The site on this transcriptional regulator from Hyphomicrobiales posed a mixed chemical problem: aromatic and aliphatic side chains lay beside a strand with backbone groups available for hydrogen bonding, and arginines and lysines bordered both. A series of nanobody variants was ranked against this surface. All structures and outcomes were computed rather than measured, with each design judged at its predicted interface.

The target sequence was: MDQTLFSNLCKAGKFKEALGLAIQGHEHEKYTPSRFSIDKKTRLPIFYRGNKRVEPDEEGVWQLAKNPNP

The starting nanobody was: EVQLVESGGGLVQPGGSLRLSCAASGFTFSSYTMGWFRQAPGQEREFVALIGRSGGDTDYSDSAKGRFTISRDNAKNTVYLQMNSLKPEDTGVYFCAASDFSVLAEDEEFDKYWGQGTQVTVSS

Modelled complex:
Amino acid sequence: MDQTLFSNLCKAGKFKEALGLAIQGHEHEKYTPSRFSIDKKTRLPIFYRGNKRVEPDEEGVWQLAKNPNP
Amino acid sequence: EVQLVESGGGLVQPGGSLRLSCAASGFTFSSYTMGWFRQAPGQEREFVALIGRSGGDTDYSDSAKGRFTISRDNAKNTVYLQMNSLKPEDTGVYFCAASDFSVLAEDEEFDKYWGQGTQVTVSS
């Protein structure tokens, strides 16, 4: 996944487009997100699967975040 | 006019079961992700379960996994939550939610539809 494009779409408030970039082609990964919220301080999305935060790795594959339990 | 109407709540003993229903109208039901949230007094609303548009993708909170099952019947415009092995910690108002995103937004500022809720009380 192009993480720079993803970040720019989120900063522009284009979350539906960013979600499309994030999920398309990843629908069957173990940690693909099912929910998101907006971080109050950064105004960027935080993604979740179950109760755990998820982030794309360097290859664009969704993984548990370093701090998966908020 | 969009309406989500929850039913099936009540008082139940620990270890018991309840089946919640949420009847939807006013939108194309099969195009929406459906979910259940709950809120206990003095607590923030928390995620319980969601189900994707076609019923294929499901997700659960850690507290629901293994005990609760979300399902949907697109012909009846209804989403269900089967709750088994209920615990006092499951007590709260259960809300049905609908979003036209494939990923459910949790923040209230995003356009989502919410029901008025149904009370579930688990007490001996």

Numbering ran sequentially along each chain, without an antibody scheme. In the starting model, the binder's CDR3 loop paired with the backbone of target S34 and F36 and rested against target F15, L19, I23 and I38, while CDR2 met target S34, R35, R49 and G50. Each candidate was made from, and compared with, the current lead, initially the starting nanobody.

Substituting V to Y at position 103 of the binder left the ranking essentially unchanged. In CDR3, V103 had packed against target L19, I23, S34 and F36. Tyrosine reached target R35 and F47 but gave up I23, and binder D62 stopped packing against target N51. The gains and losses may have cancelled, and valine was retained.

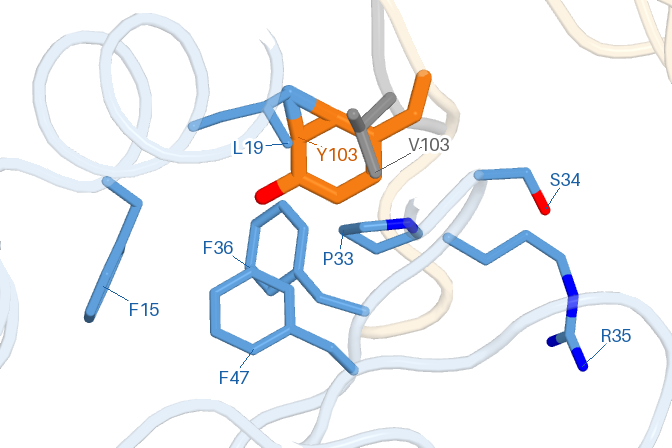
V to Y at binder position 103, with the old side chain gray, the new one orange, and target residues including L19, F36 and F47 blue. Throughout, dashed lines are the polar contacts of just the one model drawn; only those that persist from model to model count as bonds in the text.

The candidate with D to I at position 107 scored about level with the current lead and was not adopted. Isoleucine preserved this CDR3 residue's packing against target S37 and I38 but lost the hydrogen bond to the I38 backbone, suggesting that the bond was dispensable here. Packing between binder D62 and target N51 again disappeared.

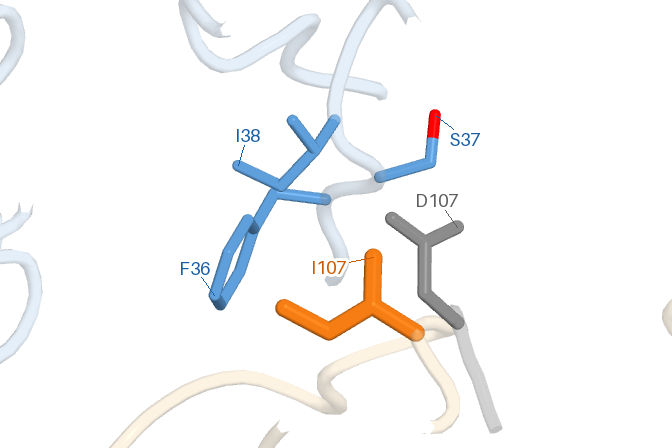
D to I at binder position 107, beside target F36, S37 and I38.

With D to G at position 59, the modelled interface deteriorated. This CDR2 aspartate had hydrogen-bonded to target S34 and the backbone of G50 while lying against S34 and R49. The variant could not be placed reliably, plausibly because glycine offered no side chain to make those bonds.

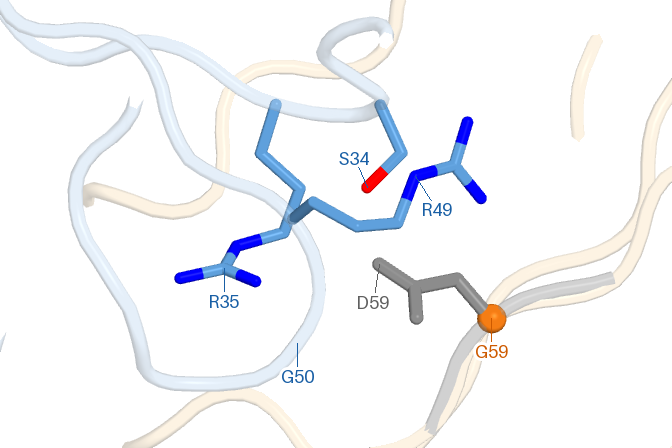
D to G at binder position 59, overlaid on the earlier pose with target S34, R35, R49 and G50.

The substitution V to I at position 103 was expected to help, and this candidate became the current lead. Isoleucine kept all of valine's partners and added target P33, R35 and F47, while binder L104 gained packing against target R35. Unlike tyrosine, it extended its reach without surrendering target I23, so a small aliphatic enlargement appeared to suit this hydrophobic patch better than an aromatic ring.

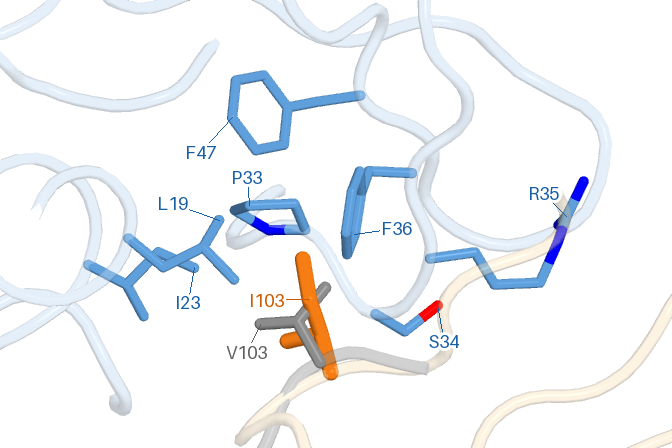
V to I at binder position 103, among target L19, I23, P33, F36 and F47.

A candidate carrying D to L at position 59 scored far below the current lead. Leucine resembled aspartate in its branching but could not reproduce the hydrogen bonds to target S34 and G50, and no dependable pose emerged. A nonpolar group was probably a poor match for these polar partners.

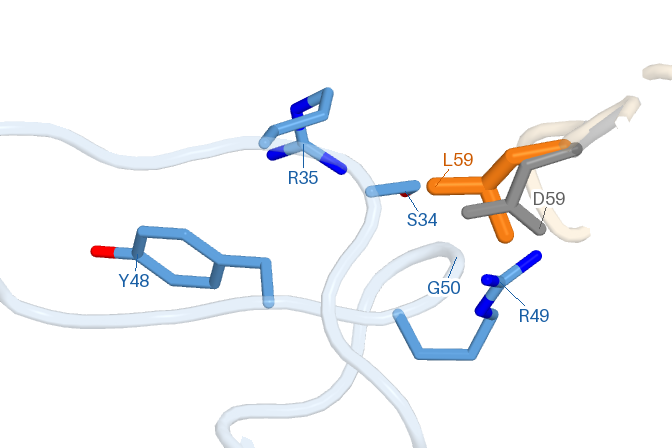
D to L at binder position 59, superimposed on the earlier pose near target S34, R49 and G50.

Combining S to I at position 102 with D to I at position 107 was expected to hurt greatly. Binder S102 had only grazed target L19 and I23, whereas D107 had engaged target S37 and I38. The new contacts were uncertain. Because I107 alone had been neutral, suspicion fell on I102, whose branched side chain might have disturbed the loop, although the pairing or the presence of I103 could also have mattered.

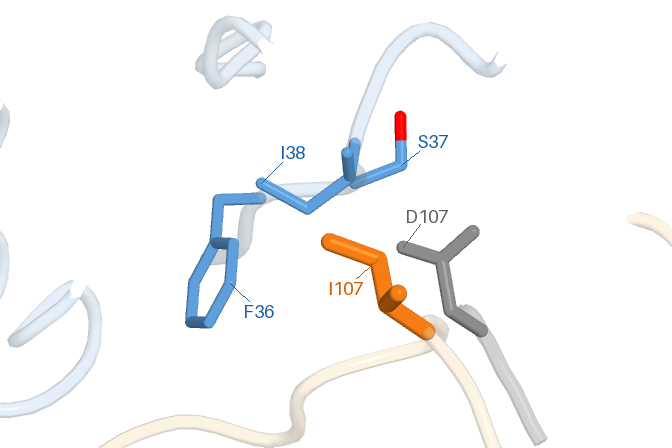
D to I at binder position 107, shown with target F36, S37 and I38.

The modelled interface deteriorated on substituting D to E at position 59. Glutamate preserved the negative charge, yet the binder's placement became unreliable. Its extra methylene may have carried the carboxylate beyond the spot where aspartate bonded to target S34 and G50, implying that length mattered as well as charge.

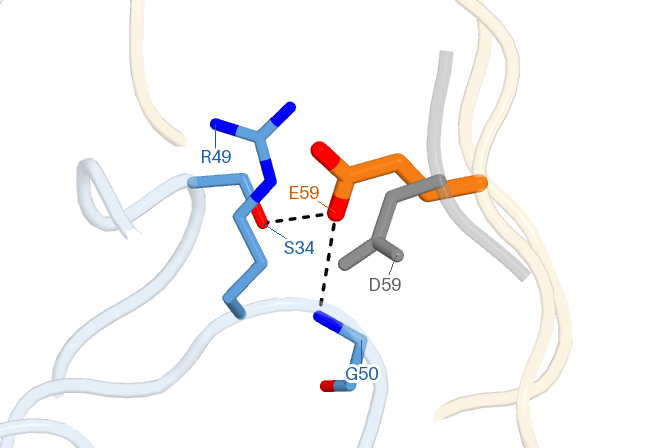
D to E at binder position 59, near target S34, R49 and G50.

Together, D to Y at position 59 and D to Q at position 100 scored far below the current lead. Binder D59 had bonded to target S34 and G50, and D100 in CDR3 had formed a salt bridge and a backbone hydrogen bond with target K16. Removing both carboxylates probably weakened the match to this basic surface, but the pose was unresolved and neither substitution was tested alone.

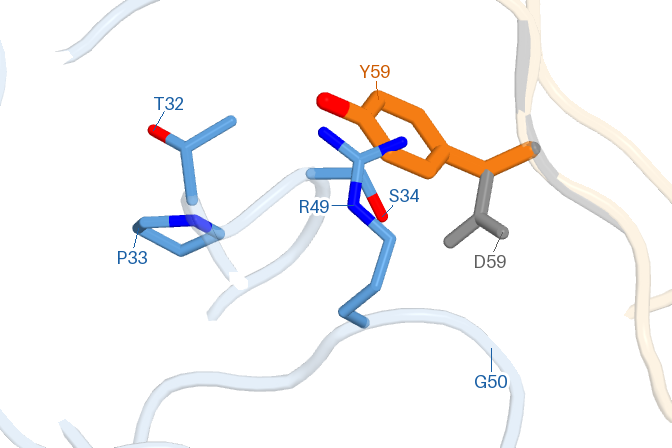
D to Y at binder position 59, laid onto the earlier pose with target P33, S34, R49 and G50.

Substituting E to W at position 106 made little difference, and glutamate was kept. Tryptophan lost the salt bridge to target R35 but still lay against that arginine, retained the backbone pairing with target F36 and added one with S34. Nearby, binder L104, A105 and D107 gained packing against target S34, L19 and F36, respectively, while binder F101 lost target F15 and binder I103 lost target L19 and P33. The loop seemed to have exchanged one set of interactions for a comparable one.

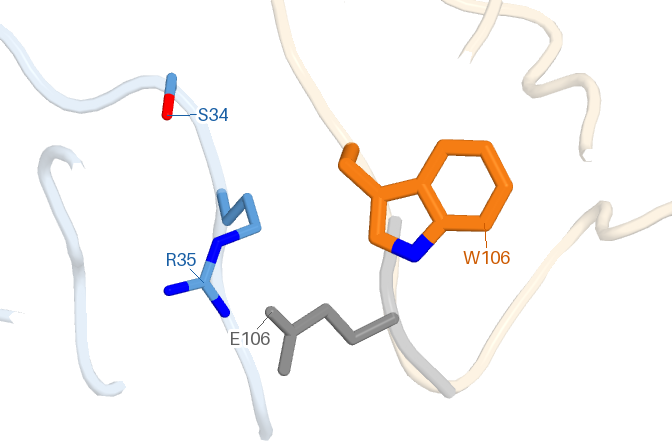
E to W at binder position 106, with the old binder laid onto the new pose beside target S34 and R35.

The substitution D to T at position 59 was expected to hurt substantially. No trustworthy pose showed whether threonine could reach aspartate's partners, target S34 and G50. Its hydroxyl could form hydrogen bonds in principle, but a short, neutral, branched side chain apparently could not stand in for the carboxylate.

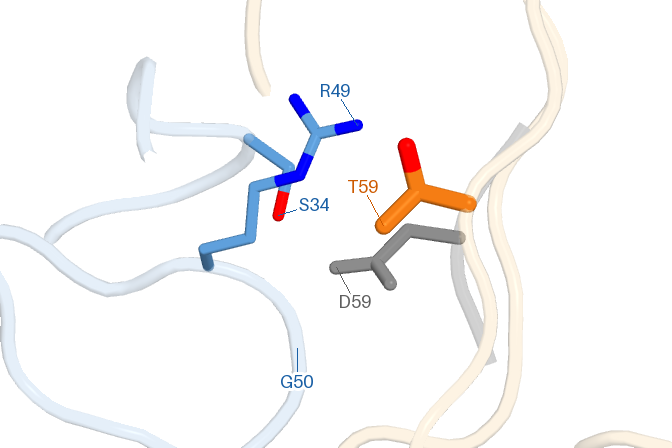
D to T at binder position 59, alongside target S34, R49 and G50.

With L to D at position 50, the modelled interface deteriorated sharply. This CDR2 leucine had rested against target S34 and R35, and the variant had no well-defined placement. Although an arginine lay nearby, the cost of stripping water from a carboxylate in a packed position may have outweighed any attraction.

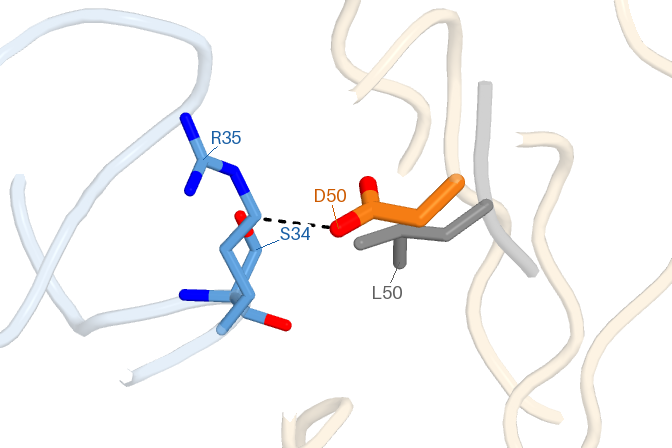
L to D at binder position 50, next to target S34 and R35.

The candidate bearing A to S at position 105 scored below the current lead. Serine touched target F36 as alanine had, but binder F101 lost its packing against target F15, as did binder L104 against target R35. A hydroxyl beside the aromatic ring may have unsettled the neighbouring parts of CDR3.

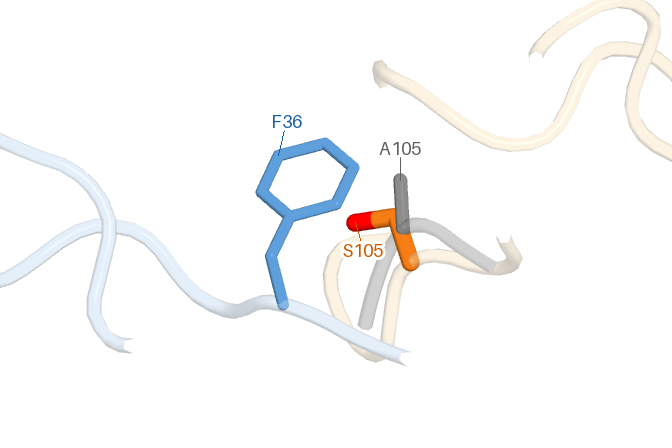
A to S at binder position 105, against target F36.

Substituting L to R at position 104 made the modelled interface deteriorate severely. Binder L104 had paired its backbone with target S34 and F36 and packed against R35. The variant's contacts could not be assigned, but a long, positively charged side chain was plausibly unwelcome beside the target arginine.

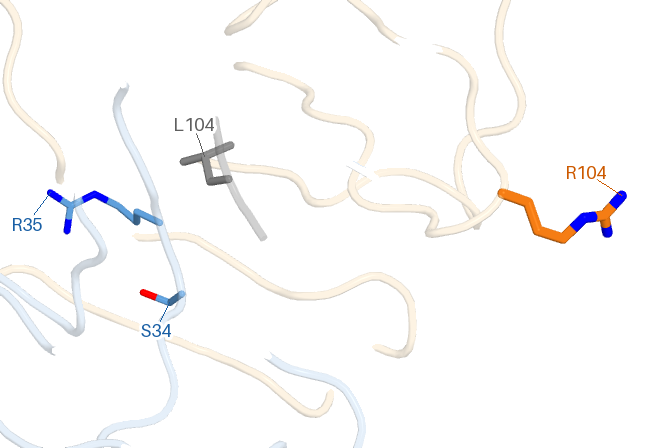
L to R at binder position 104, overlaid on the earlier pose with target S34 and R35.

The substitution L to Q at position 104 was expected to hurt. Glutamine had the same backbone groups with which leucine had bonded to target S34 and F36, and carried no charge, yet the pose was again uncertain. Repulsion alone therefore could not account for both substitutions, and leucine's nonpolar shape probably helped to seat this stretch of backbone.

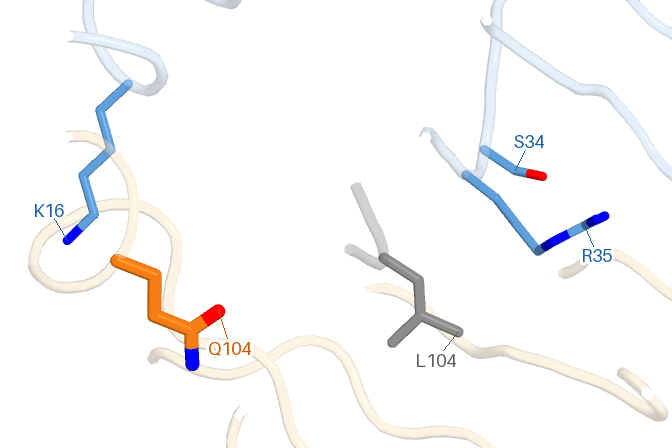
L to Q at binder position 104, superimposed on the earlier pose near target K16, S34 and R35.

With G to S at position 52, the modelled interface improved, and the candidate became the current lead, carrying S52 alongside I103. Neither residue at this CDR2 position touched the target consistently, so the contacts did not explain the gain. Serine might have restricted the flexibility of the loop.

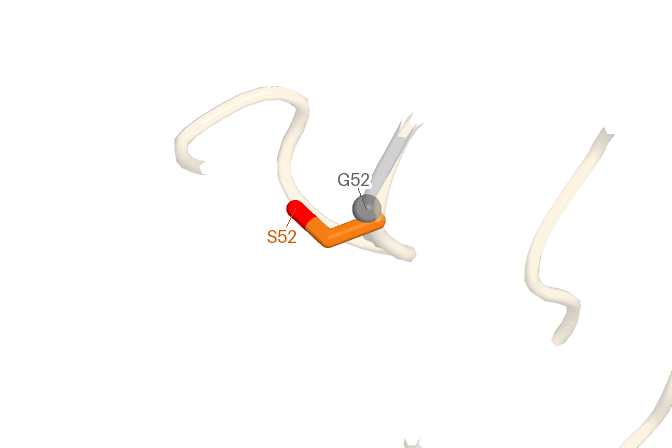
G to S at binder position 52, with no target residue close enough to be drawn.

A candidate pairing D to M at position 57 with D to R at position 59 scored far below the current lead. In that lead, both aspartates formed salt bridges with target R49. Removing them and introducing a positive charge probably turned attraction into repulsion, although no reliable pose was obtained and the separate effects were unknown.

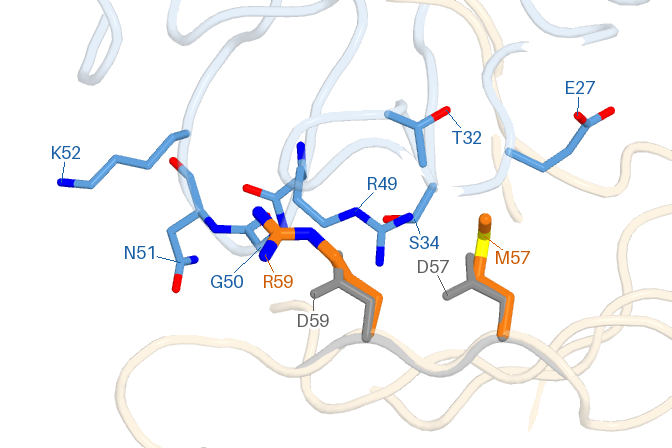
D to M at binder position 57 and D to R at position 59, laid onto the earlier pose with target residues including S34, R49, G50 and K52.

Introducing D to T at position 59 together with F to S at position 110 was expected to hurt greatly. Binder D59 had engaged target S34, R49 and G50, while F110 in CDR3 had covered target F15, F36 and I38. The variant's placement was unclear. Serine was unlikely to replace that hydrophobic cover, but T59 alone had already caused a large decline, so the cost of losing F110 could not be isolated.

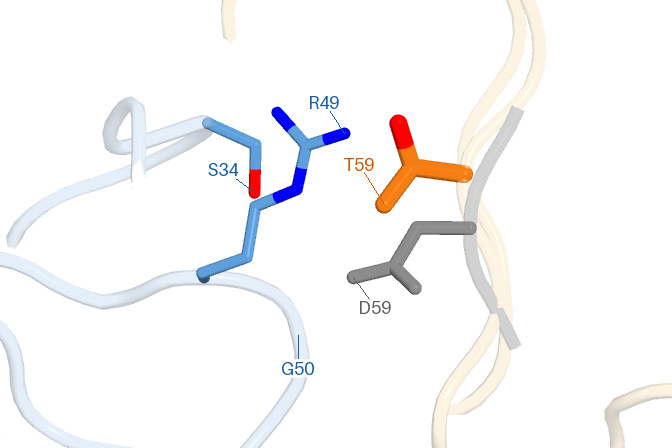
D to T at binder position 59, shown with target S34, R49 and G50.

The candidate with T to S at position 58 and D to Y at position 111 scored far above the current lead and replaced it. Binder T58 had made a backbone hydrogen bond to target R49, whereas S58 had no persistent target contact, and neither did the old or new residue at position 111 in CDR3. Elsewhere, binder D59 gained packing and a salt bridge with target R35, and binder E106 gained packing against target S37. The binder's framework F47 lost contact with target R35, and its L50 with target S34 and R35. The benefit may thus have arisen indirectly, through rearrangement around that arginine, and could not be credited to either substitution alone.

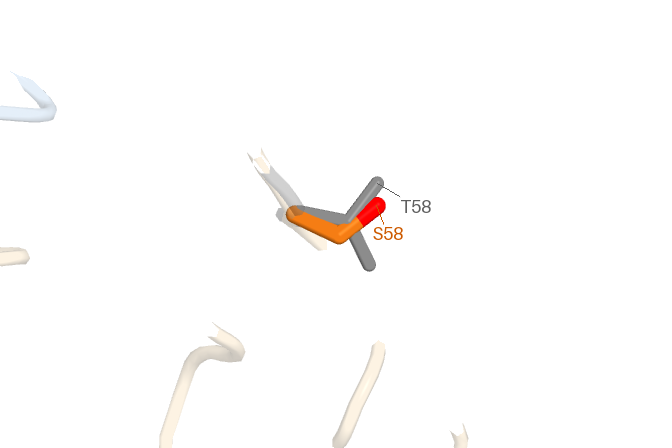
T to S at binder position 58, with the old binder laid onto the new pose and no target residue near enough to be drawn.

On substituting L to W at position 104, the modelled interface deteriorated markedly. Leucine had still lain against target R35, with its backbone bonded to S34 and F36, whereas the variant could not be positioned with confidence. The indole was perhaps too bulky, suggesting that hydrophobicity alone was insufficient here.

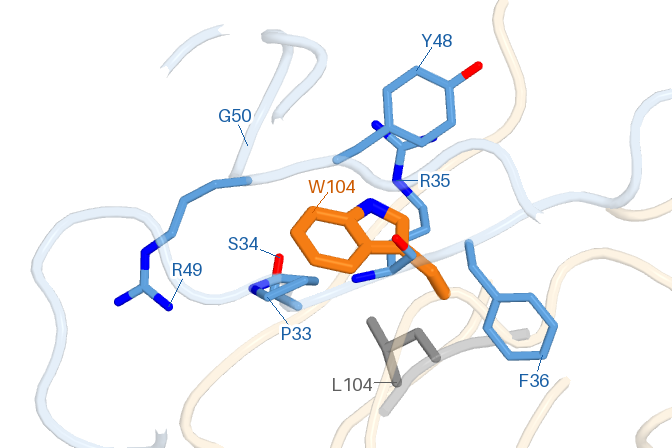
L to W at binder position 104, overlaid on the earlier pose among target residues including S34, R35, F36 and Y48.

The best design overall carried G to S at position 52, T to S at position 58, V to I at position 103 and D to Y at position 111. It scored far above the starting nanobody, and its interface was predicted with confidence.

Its sequence was: EVQLVESGGGLVQPGGSLRLSCAASGFTFSSYTMGWFRQAPGQEREFVALISRSGGDSDYSDSAKGRFTISRDNAKNTVYLQMNSLKPEDTGVYFCAASDFSILAEDEEFYKYWGQGTQVTVSS

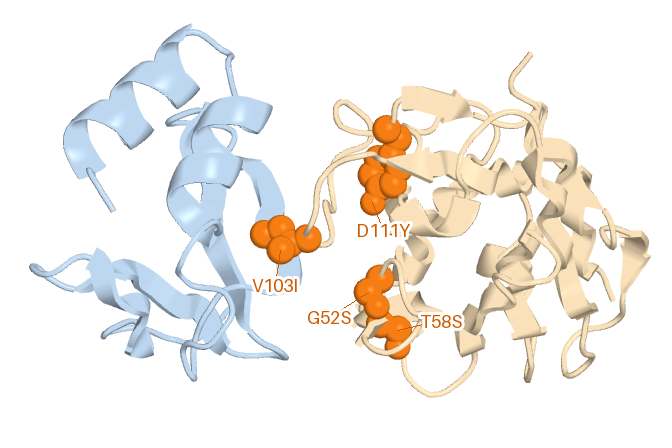
The whole final complex, with the target pale blue, the binder pale orange and the side chains that differed from the start as orange spheres.

Taken together, the predictions favored a binder whose CDR3 paired with the target strand through the backbone of positions 104 and 106, and covered the adjoining hydrophobic surface with F101, I103, A105 and F110. Isoleucine was preferred to valine or tyrosine at position 103, leucine to arginine, glutamine or tryptophan at 104, and alanine to serine at 105. Around this core, binder D59 and E106 met target R35, binder D100 met target K16, and binder E109 met target R43. Position 59 called specifically for aspartate among the residues tried, whereas 106 tolerated tryptophan and 107 tolerated isoleucine as a lone substitution. The roles of binder D100, F101, E109 and F110 were inferred mainly from contacts. Away from direct contact, the predictions favored binder S52 and the combination of S58 with Y111. They argued against replacing binder D59, putting aspartate at position 50, or placing a polar, positively charged or very bulky side chain at position 104.